Editing a nanobody against a bacterial four helix bundle protein

The target is a four helix bundle protein from bacteria.

Target sequence: MIKSVFDLEVFNLAYSFAMEIFQATRNFPKEERYSLTDQIVRASRSVAANIAEGRGKRIYENEFKKHLIYGMGSLEESKVWLLFAKDCGYLEIQTYQTLSAKSDLLGSKIYKLYENWKTF

Starting nanobody binder: QVQLAETGGGLVQPGGARTLSCAASESILIFPKMGWYRQAPGKPRELVAEISSVGDTKYGDSLKGRFTISRDNAANTVNLQMNNLAPEDTALYYCNAQMPTPPGPRSYWGQGTQVTVSS

Computed backbone of the complex, before any changes:
Amino acid sequence: MIKSVFDLEVFNLAYSFAMEIFQATRNFPKEERYSLTDQIVRASRSVAANIAEGRGKRIYENEFKKHLIYGMGSLEESKVWLLFAKDCGYLEIQTYQTLSAKSDLLGSKIYKLYENWKTF
Amino acid sequence: QVQLAETGGGLVQPGGARTLSCAASESILIFPKMGWYRQAPGKPRELVAEISSVGDTKYGDSLKGRFTISRDNAANTVNLQMNNLAPEDTALYYCNAQMPTPPGPRSYWGQGTQVTVSS
């Protein structure tokens, strides 16, 4: 088995989360294209990107953990944009609740990786 | 490895109803798409129903109105309610879960549960 970032569970979950965000924003108003839509898509993709960058630096534990912290930050930013999307009426309540629950699951898995990482 | 387990199959009378359930070894929140497929002897596997993480559904062309897929994230199951069953519904029914991953989406399959419709 080839060990790449694509084999990392937390990366695949972050990638899936970003893709679901992308799909959910397809019907957002055109006026949001360069504001809320741009921000939430950027922030959600950044979660996966930071996990991948951290993995690329994984021999250096502090660098890996730093990027996991950046990833957790981008995830919290995504949750704020989800809240705005809900309150602006762009997301159905069930969609918001599901994406919010997935973000919580993703956050807990990133944190577990951060706490338990050992370079051996 | 994610494991999917189907239950609810068996013998049913024509016109009868049945609910299939799929349980996952991981939280189904990790799967943006889950569904049910079926395979009758000598035929290719075909889509019965699929459901997204946010509740969007798609059904096989001939199955609308008789079958209903639902997703219960809290119970960690995906269910297929089948009504007004006919002999042509006899098949092995498979649970499927998909996650978009590079270089291509990963797909997970259960072992299948047999539904047999006979008089």

All structures and binding outcomes here are computed predictions, not measurements.

Trial 1. The binder takes glutamine in place of Pro100 and histidine in place of Thr101, CDR3 residues that rest against the target's Ser16 and Asn12, respectively. The modelled interface deteriorates, and the starting design remains the running best. The edited binder cannot be placed reliably, so its contacts offer no explanation.

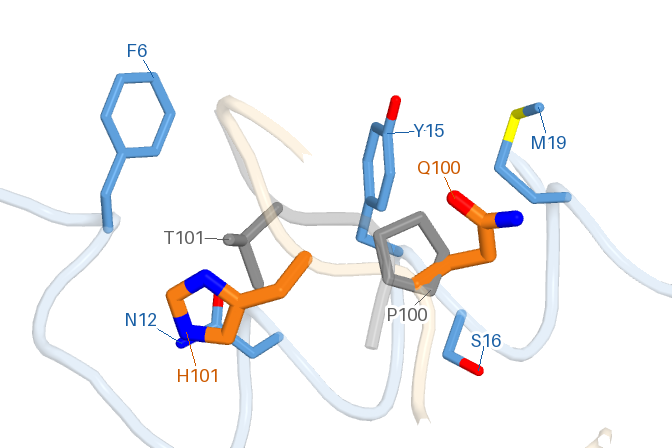
Binder edits Pro100 to glutamine and Thr101 to histidine, with old side chains gray, new ones orange, and target residues including Asn12 and Ser16 blue. In every panel, a dashed line is a polar contact in that particular model; the description keeps to bonds found in a majority of the models.

Trial 2. Lysine goes in place of Pro32 in CDR1, and leucine in place of Val54 in CDR2. The proline touches target Glu20, and the valine target Thr95 and Thr98. Together the edits are predicted to diminish binding sharply and are dropped. No dependable pose emerges, though the longer side chains may crowd this patch.

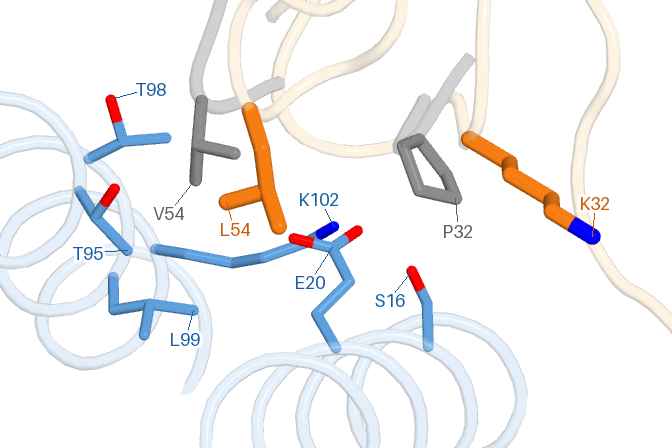
Binder edits Pro32 to lysine and Val54 to leucine, with target Glu20, Thr95 and Thr98.

Trial 3. The binder gets histidine in place of Pro32, which lies against target Glu20, and threonine in place of Gly55, a CDR2 residue with no consistent partner. Predicted binding is essentially unchanged, and neither edit is kept. His32 still meets Glu20, while Thr55 reaches target Gln94. An added contact does not necessarily make a better design.

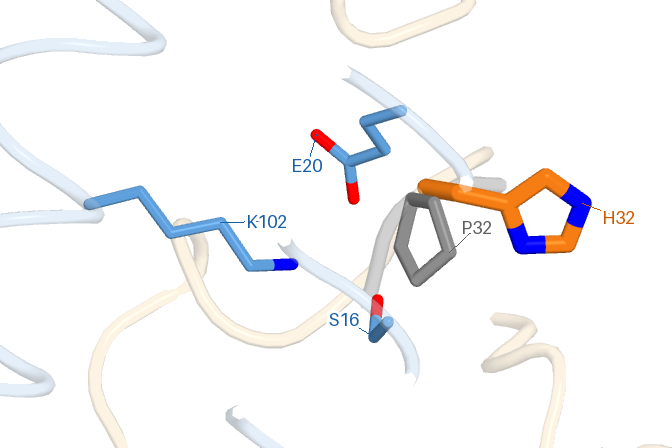
Histidine in place of binder Pro32, with target Ser16, Glu20 and Lys102.

Trial 4. The edit is serine in place of binder Val54, which sits against target Thr95 and Thr98. The modelled interaction gets weaker, so valine stays. Serine's contacts are uncertain, but a small polar side chain probably covers the threonines' methyl groups less well than valine does.

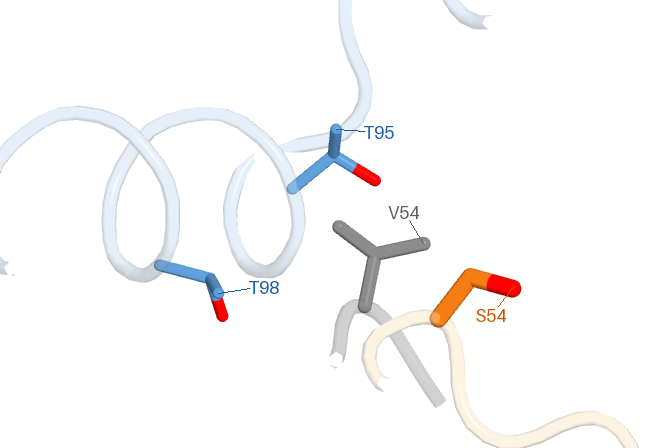
Serine in place of binder Val54, with target Thr95 and Thr98.

Trial 5. Leucine is tried in place of binder Pro32, the neighbour of target Glu20. This is expected to hurt binding and is discarded. The resulting pose is unreliable. Leucine may suffer from giving up proline's rigidity while offering the nearby carboxylate no polar side chain.

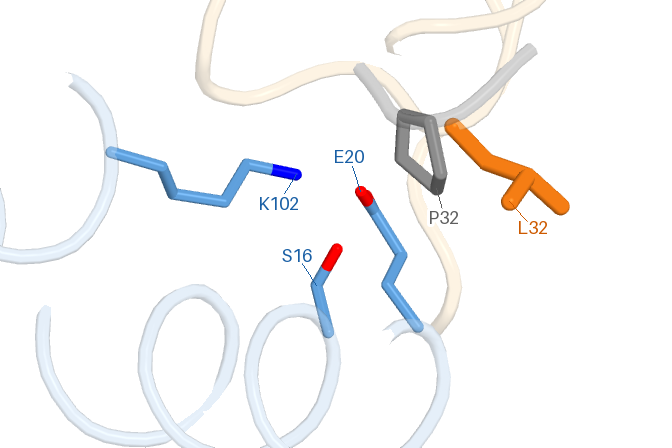
Leucine in place of binder Pro32, with target Ser16, Glu20 and Lys102.

Trial 6. CDR1 receives histidine in place of Leu29, which leans on target Ala101. The modelled interface deteriorates severely, and leucine is retained. Where the histidine would sit is unclear, but its polar ring plausibly matches alanine's methyl group less well than leucine's hydrocarbon does.

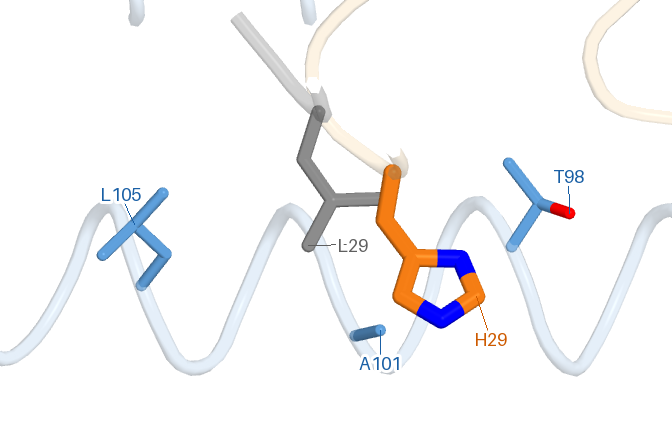
Histidine in place of binder Leu29, with target Thr98, Ala101 and Leu105.

Trial 7. CDR2 takes asparagine in place of Ser53, which hydrogen-bonds to target Glu20. The edit is predicted to boost binding, and this design becomes the running best. Asn53 keeps the bond and also fits against target Glu20 and Thr98. Nearby, binder Pro32 gains contact with target Ser16, and binder Val54 with target Glu20 and Leu99. The longer amide seems to fill space that serine leaves open while still satisfying the carboxylate.

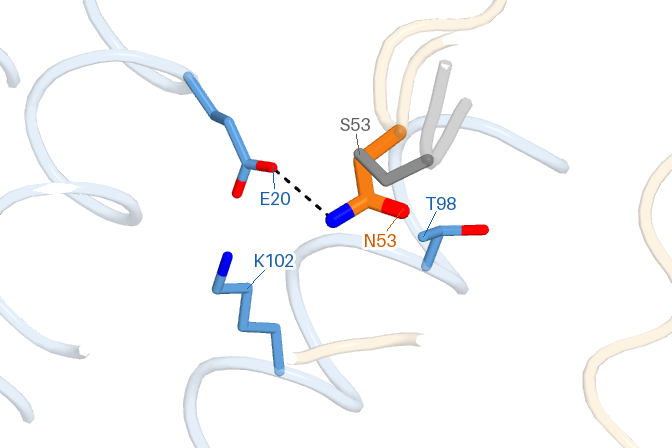
Asparagine in place of binder Ser53, with target Glu20, Thr98 and Lys102.

Trial 8. The binder receives asparagine in place of Pro32, now touching target Ser16 and Glu20, and tyrosine in place of Pro100, now only grazing target Tyr15. The modelled interface improves, and both edits join the running best. Asn32 stays against Glu20 and hydrogen-bonds to it, as well as to the side chain and backbone of Ser16. Tyr100 meets target Met19, binder Met99 reaches target Asn12, and binder Glu26 no longer sits near the like charge of target Glu9. The new hydrogen bonds and the aromatic packing may both contribute, but this trial cannot separate them.

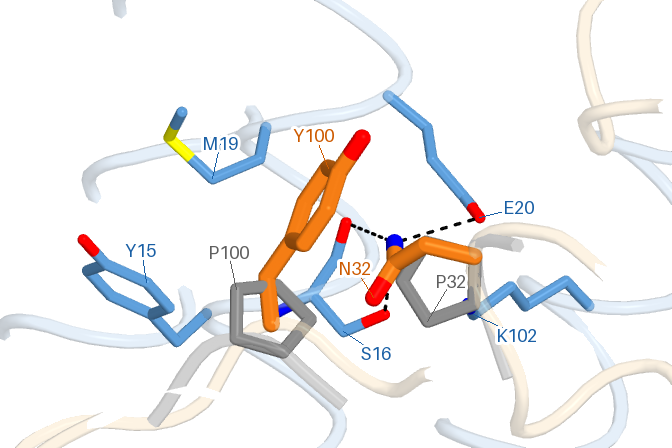
Binder edits Pro32 to asparagine and Pro100 to tyrosine, with target Tyr15, Ser16, Met19 and Glu20.

Trial 9. Histidine goes in place of binder Val54, and leucine in place of Pro103 in CDR3. The valine nestles among target Glu20, Ala24, Thr95 and Leu99, with a backbone hydrogen bond to Thr95, and the proline touches target Phe6. The modelled interaction gets much weaker, so both edits are dropped. Leu103 still meets Phe6, but His54 keeps only the packing against Thr95 and Leu99, and binder Asn32 loses its bond to the target's Ser16 backbone. The ring may be too bulky here, although the leucine could share the blame.

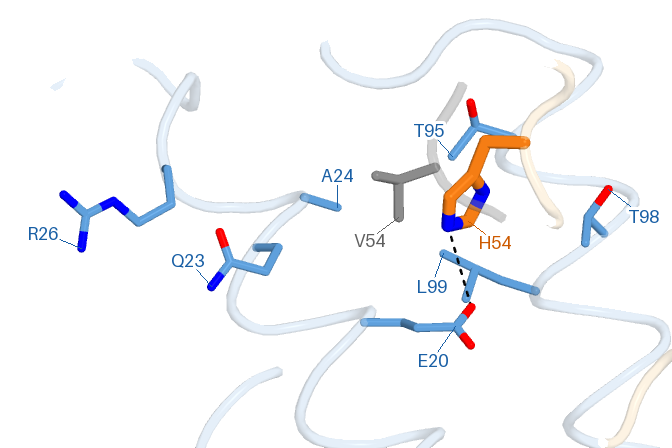
Histidine in place of binder Val54, with target Glu20, Ala24, Thr95 and Leu99.

Trial 10. The edit is threonine in place of binder Asn32, the hydrogen-bond partner of target Ser16 and Glu20. It is expected to hurt binding badly, and asparagine stays. Thr32 touches Glu20 but forms none of those bonds, and binder Val54 loses contact with target Glu20 and Ala24. Polarity alone appears insufficient: the site probably needs the reach and geometry of asparagine's amide.

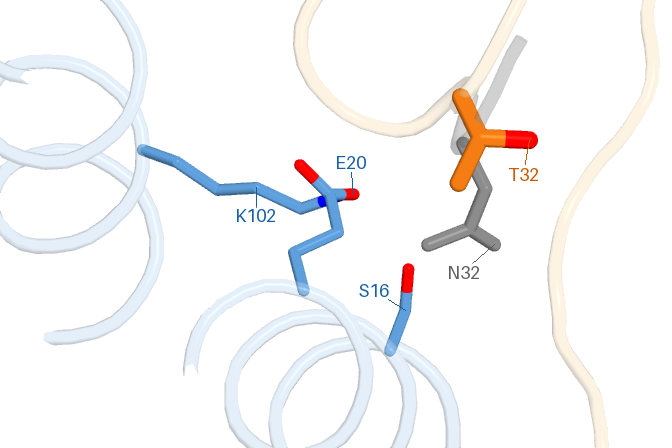
Threonine in place of binder Asn32, with target Ser16, Glu20 and Lys102.

Trial 11. The binder takes lysine in place of Asn53, which bonds to target Glu20 and touches Thr98, and isoleucine in place of CDR3's Pro102, which lies against target Phe6, Phe11 and Tyr15. The pair is predicted to diminish binding greatly and is set aside. Lysine near an acid and isoleucine near aromatic rings both sound reasonable, and without a trustworthy pose the cause remains open.

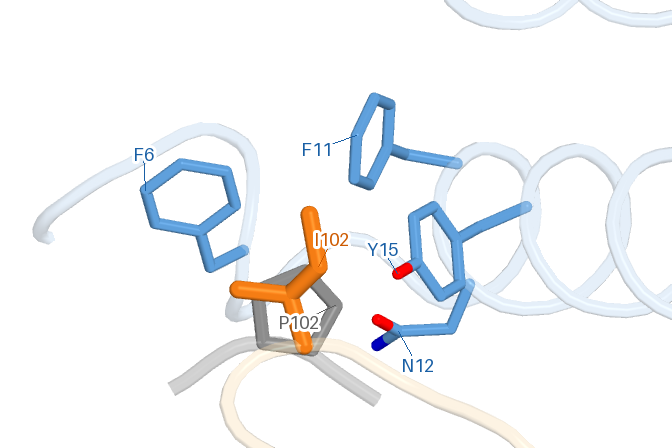
Isoleucine in place of binder Pro102, with target Phe6, Phe11, Asn12 and Tyr15.

Trial 12. CDR3 gets glycine in place of Pro102 and serine in place of Pro103. Both prolines contact target Phe6, and the first also meets target Phe11 and Tyr15. The modelled interaction gets stronger, making this the running best. Gly102 gives up the aromatic contacts and forms a backbone hydrogen bond to target Asn12, while Ser103 merely brushes Phe6. Removing the adjacent prolines may let the loop adopt a better-fitting shape, though neither edit can be credited alone.

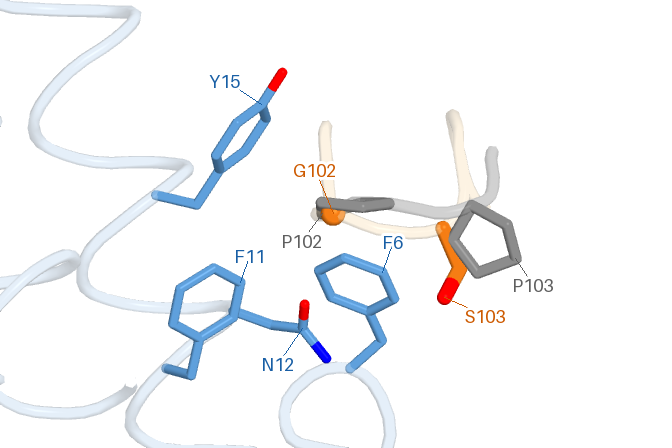
Binder edits Pro102 to glycine and Pro103 to serine, with target Phe6, Phe11, Asn12 and Tyr15.

Trial 13. Two starting residues return to the binder: serine in place of Asn53, which contacts target Glu20 and Thr98, and proline in place of Gly102, which bonds to target Asn12. The modelled interface deteriorates markedly, and the running best stands. Ser53 keeps only the hydrogen bond to Glu20. Pro102 regains the aromatic contacts but lacks the Asn12 bond, and binder Asn32 loses its bonds to target Ser16 and Glu20. The recovered packing apparently cannot offset these losses.

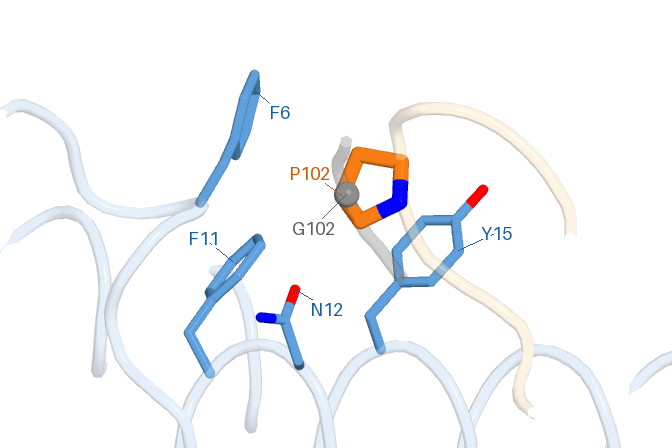
Proline in place of binder Gly102, with target Phe6, Phe11, Asn12 and Tyr15.

Trial 14. CDR1 receives tryptophan in place of Phe31, which skims target Glu20 and Lys102, and glutamine in place of Asn32, which bonds to target Ser16 and Glu20. These edits are expected to hurt binding greatly and are not kept. Trp31 finds no lasting partner, Gln32 hardly reaches Glu20, and binder Leu29 lets go of target Lys102. A new salt bridge from binder Glu26 to target Lys109 does not compensate. Glutamine's extra carbon may misplace the amide, or tryptophan's bulk may shift the loop.

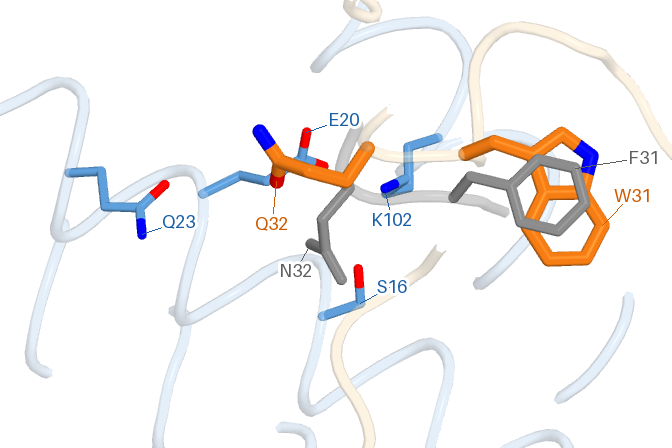
Binder edits Phe31 to tryptophan and Asn32 to glutamine, with target Ser16, Glu20 and Lys102.

Trial 15. Asparagine is tried in place of binder Gly102, whose backbone bonds to target Asn12. The modelled interaction gets far weaker, so glycine remains. Asn102 lies against target Phe6 instead, and binder Asn32 loses its bonds to target Glu20 and the Ser16 backbone. A side chain here probably changes how CDR3 sits, with effects that spread to CDR1.

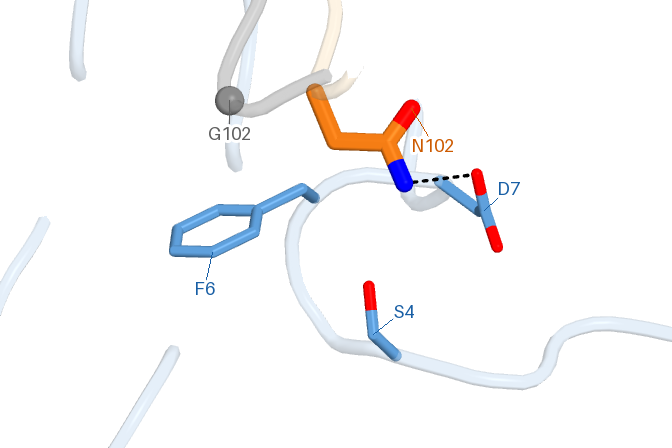
Asparagine in place of binder Gly102, with the old binder overlaid on the new pose and target Ser4, Phe6 and Asp7 drawn.

Trial 16. The binder takes tyrosine in place of Leu29 and phenylalanine in place of Gly102. The leucine touches target Ala101 and Lys102 and bonds to that lysine through its backbone, while the glycine bonds to target Asn12. The combination is predicted to diminish binding steeply and is discarded. Phe102 preserves the Asn12 bond, but Tyr29 retains only Ala101, and binder Asn32 loses its hydrogen bonds to the target. Either ring might displace the binder, and the Asn12 bond alone seems insufficient.

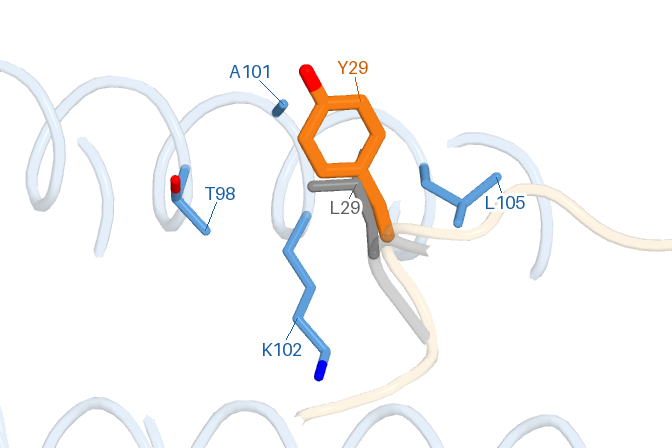
Tyrosine in place of binder Leu29, with target Ala101, Lys102 and Leu105.

Trial 17. Valine goes in place of binder Leu29, beside target Ala101 and Lys102, and glycine in place of binder Asn53, which bonds to target Glu20 and touches Thr98. The modelled interface deteriorates sharply, and neither edit is carried forward. Val29 keeps both neighbours but lacks the backbone bond to Lys102, and Gly53 makes only glancing contact. Binder Asn32 and Val54 also lose interactions with Glu20, suggesting that Asn53 supports this cluster, though the shorter valine may matter too.

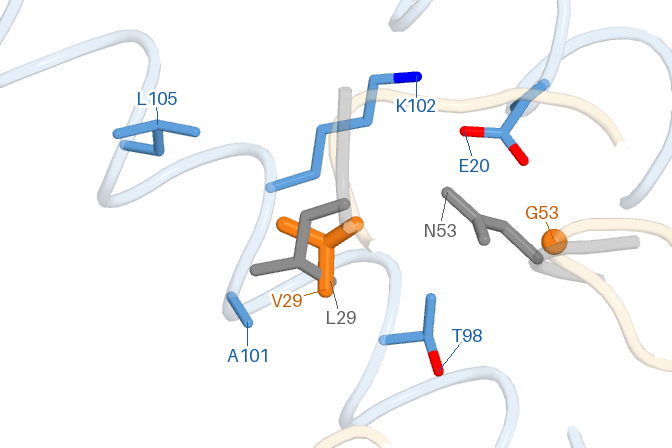
Binder edits Leu29 to valine and Asn53 to glycine, with target Glu20, Thr98, Ala101 and Lys102.

The overall best is the design from trial 12, carrying the new residues Asn32, Asn53, Tyr100, Gly102 and Ser103. Its interface is modelled with confidence, and its predicted binding is far better than that of the starting design.

Final binder: QVQLAETGGGLVQPGGARTLSCAASESILIFNKMGWYRQAPGKPRELVAEISNVGDTKYGDSLKGRFTISRDNAANTVNLQMNNLAPEDTALYYCNAQMYTGSGPRSYWGQGTQVTVSS

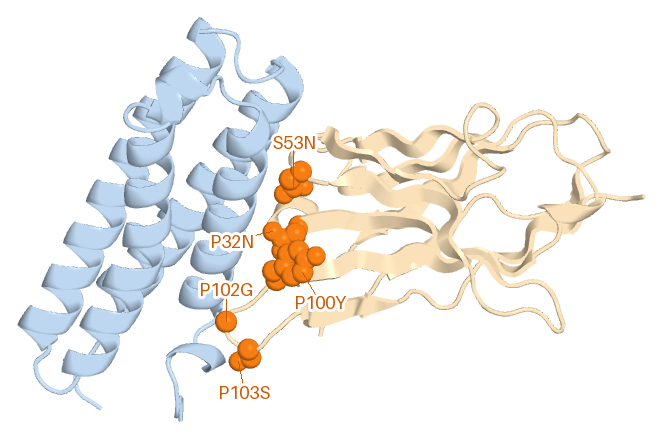
The whole final complex, with the target pale blue, the binder pale orange and side chains that differ from the start as orange spheres.

The predictions favor a binder that surrounds target Glu20 with compact hydrogen-bonding side chains. Asparagine at binder position 32 links it to target Ser16, and asparagine at 53 bonds to it while resting on target Thr98. Single edits support both choices. Beside this polar centre, moderately sized aliphatic residues are preferred: binder Val54 against target Ala24 and Leu99, and binder Leu29 against target Ala101 and Lys102.

In CDR3, the predictions favor glycine at 102, with its backbone bonded to target Asn12. Binder Tyr100, which ends up against target Tyr15, and binder Ser103 accompany it, but neither is tested alone. Unedited binder residues complete the modelled interface: Ile30, Met99 and Thr101 cover the target's Asn12 to Ser16 stretch, framework Asn73 bonds to target Thr98, and Arg106 forms a salt bridge with target Glu9.

The predictions argue against histidine at binder position 29, leucine or threonine at 32, serine at 54 and asparagine at 102. Paired edits also cast doubt on larger residues at 29, 54 and 102, and on lysine or glycine at 53. Above all, they favor preserving the hydrogen bonds to target Ser16 and Glu20, which even an edit in another loop can disturb.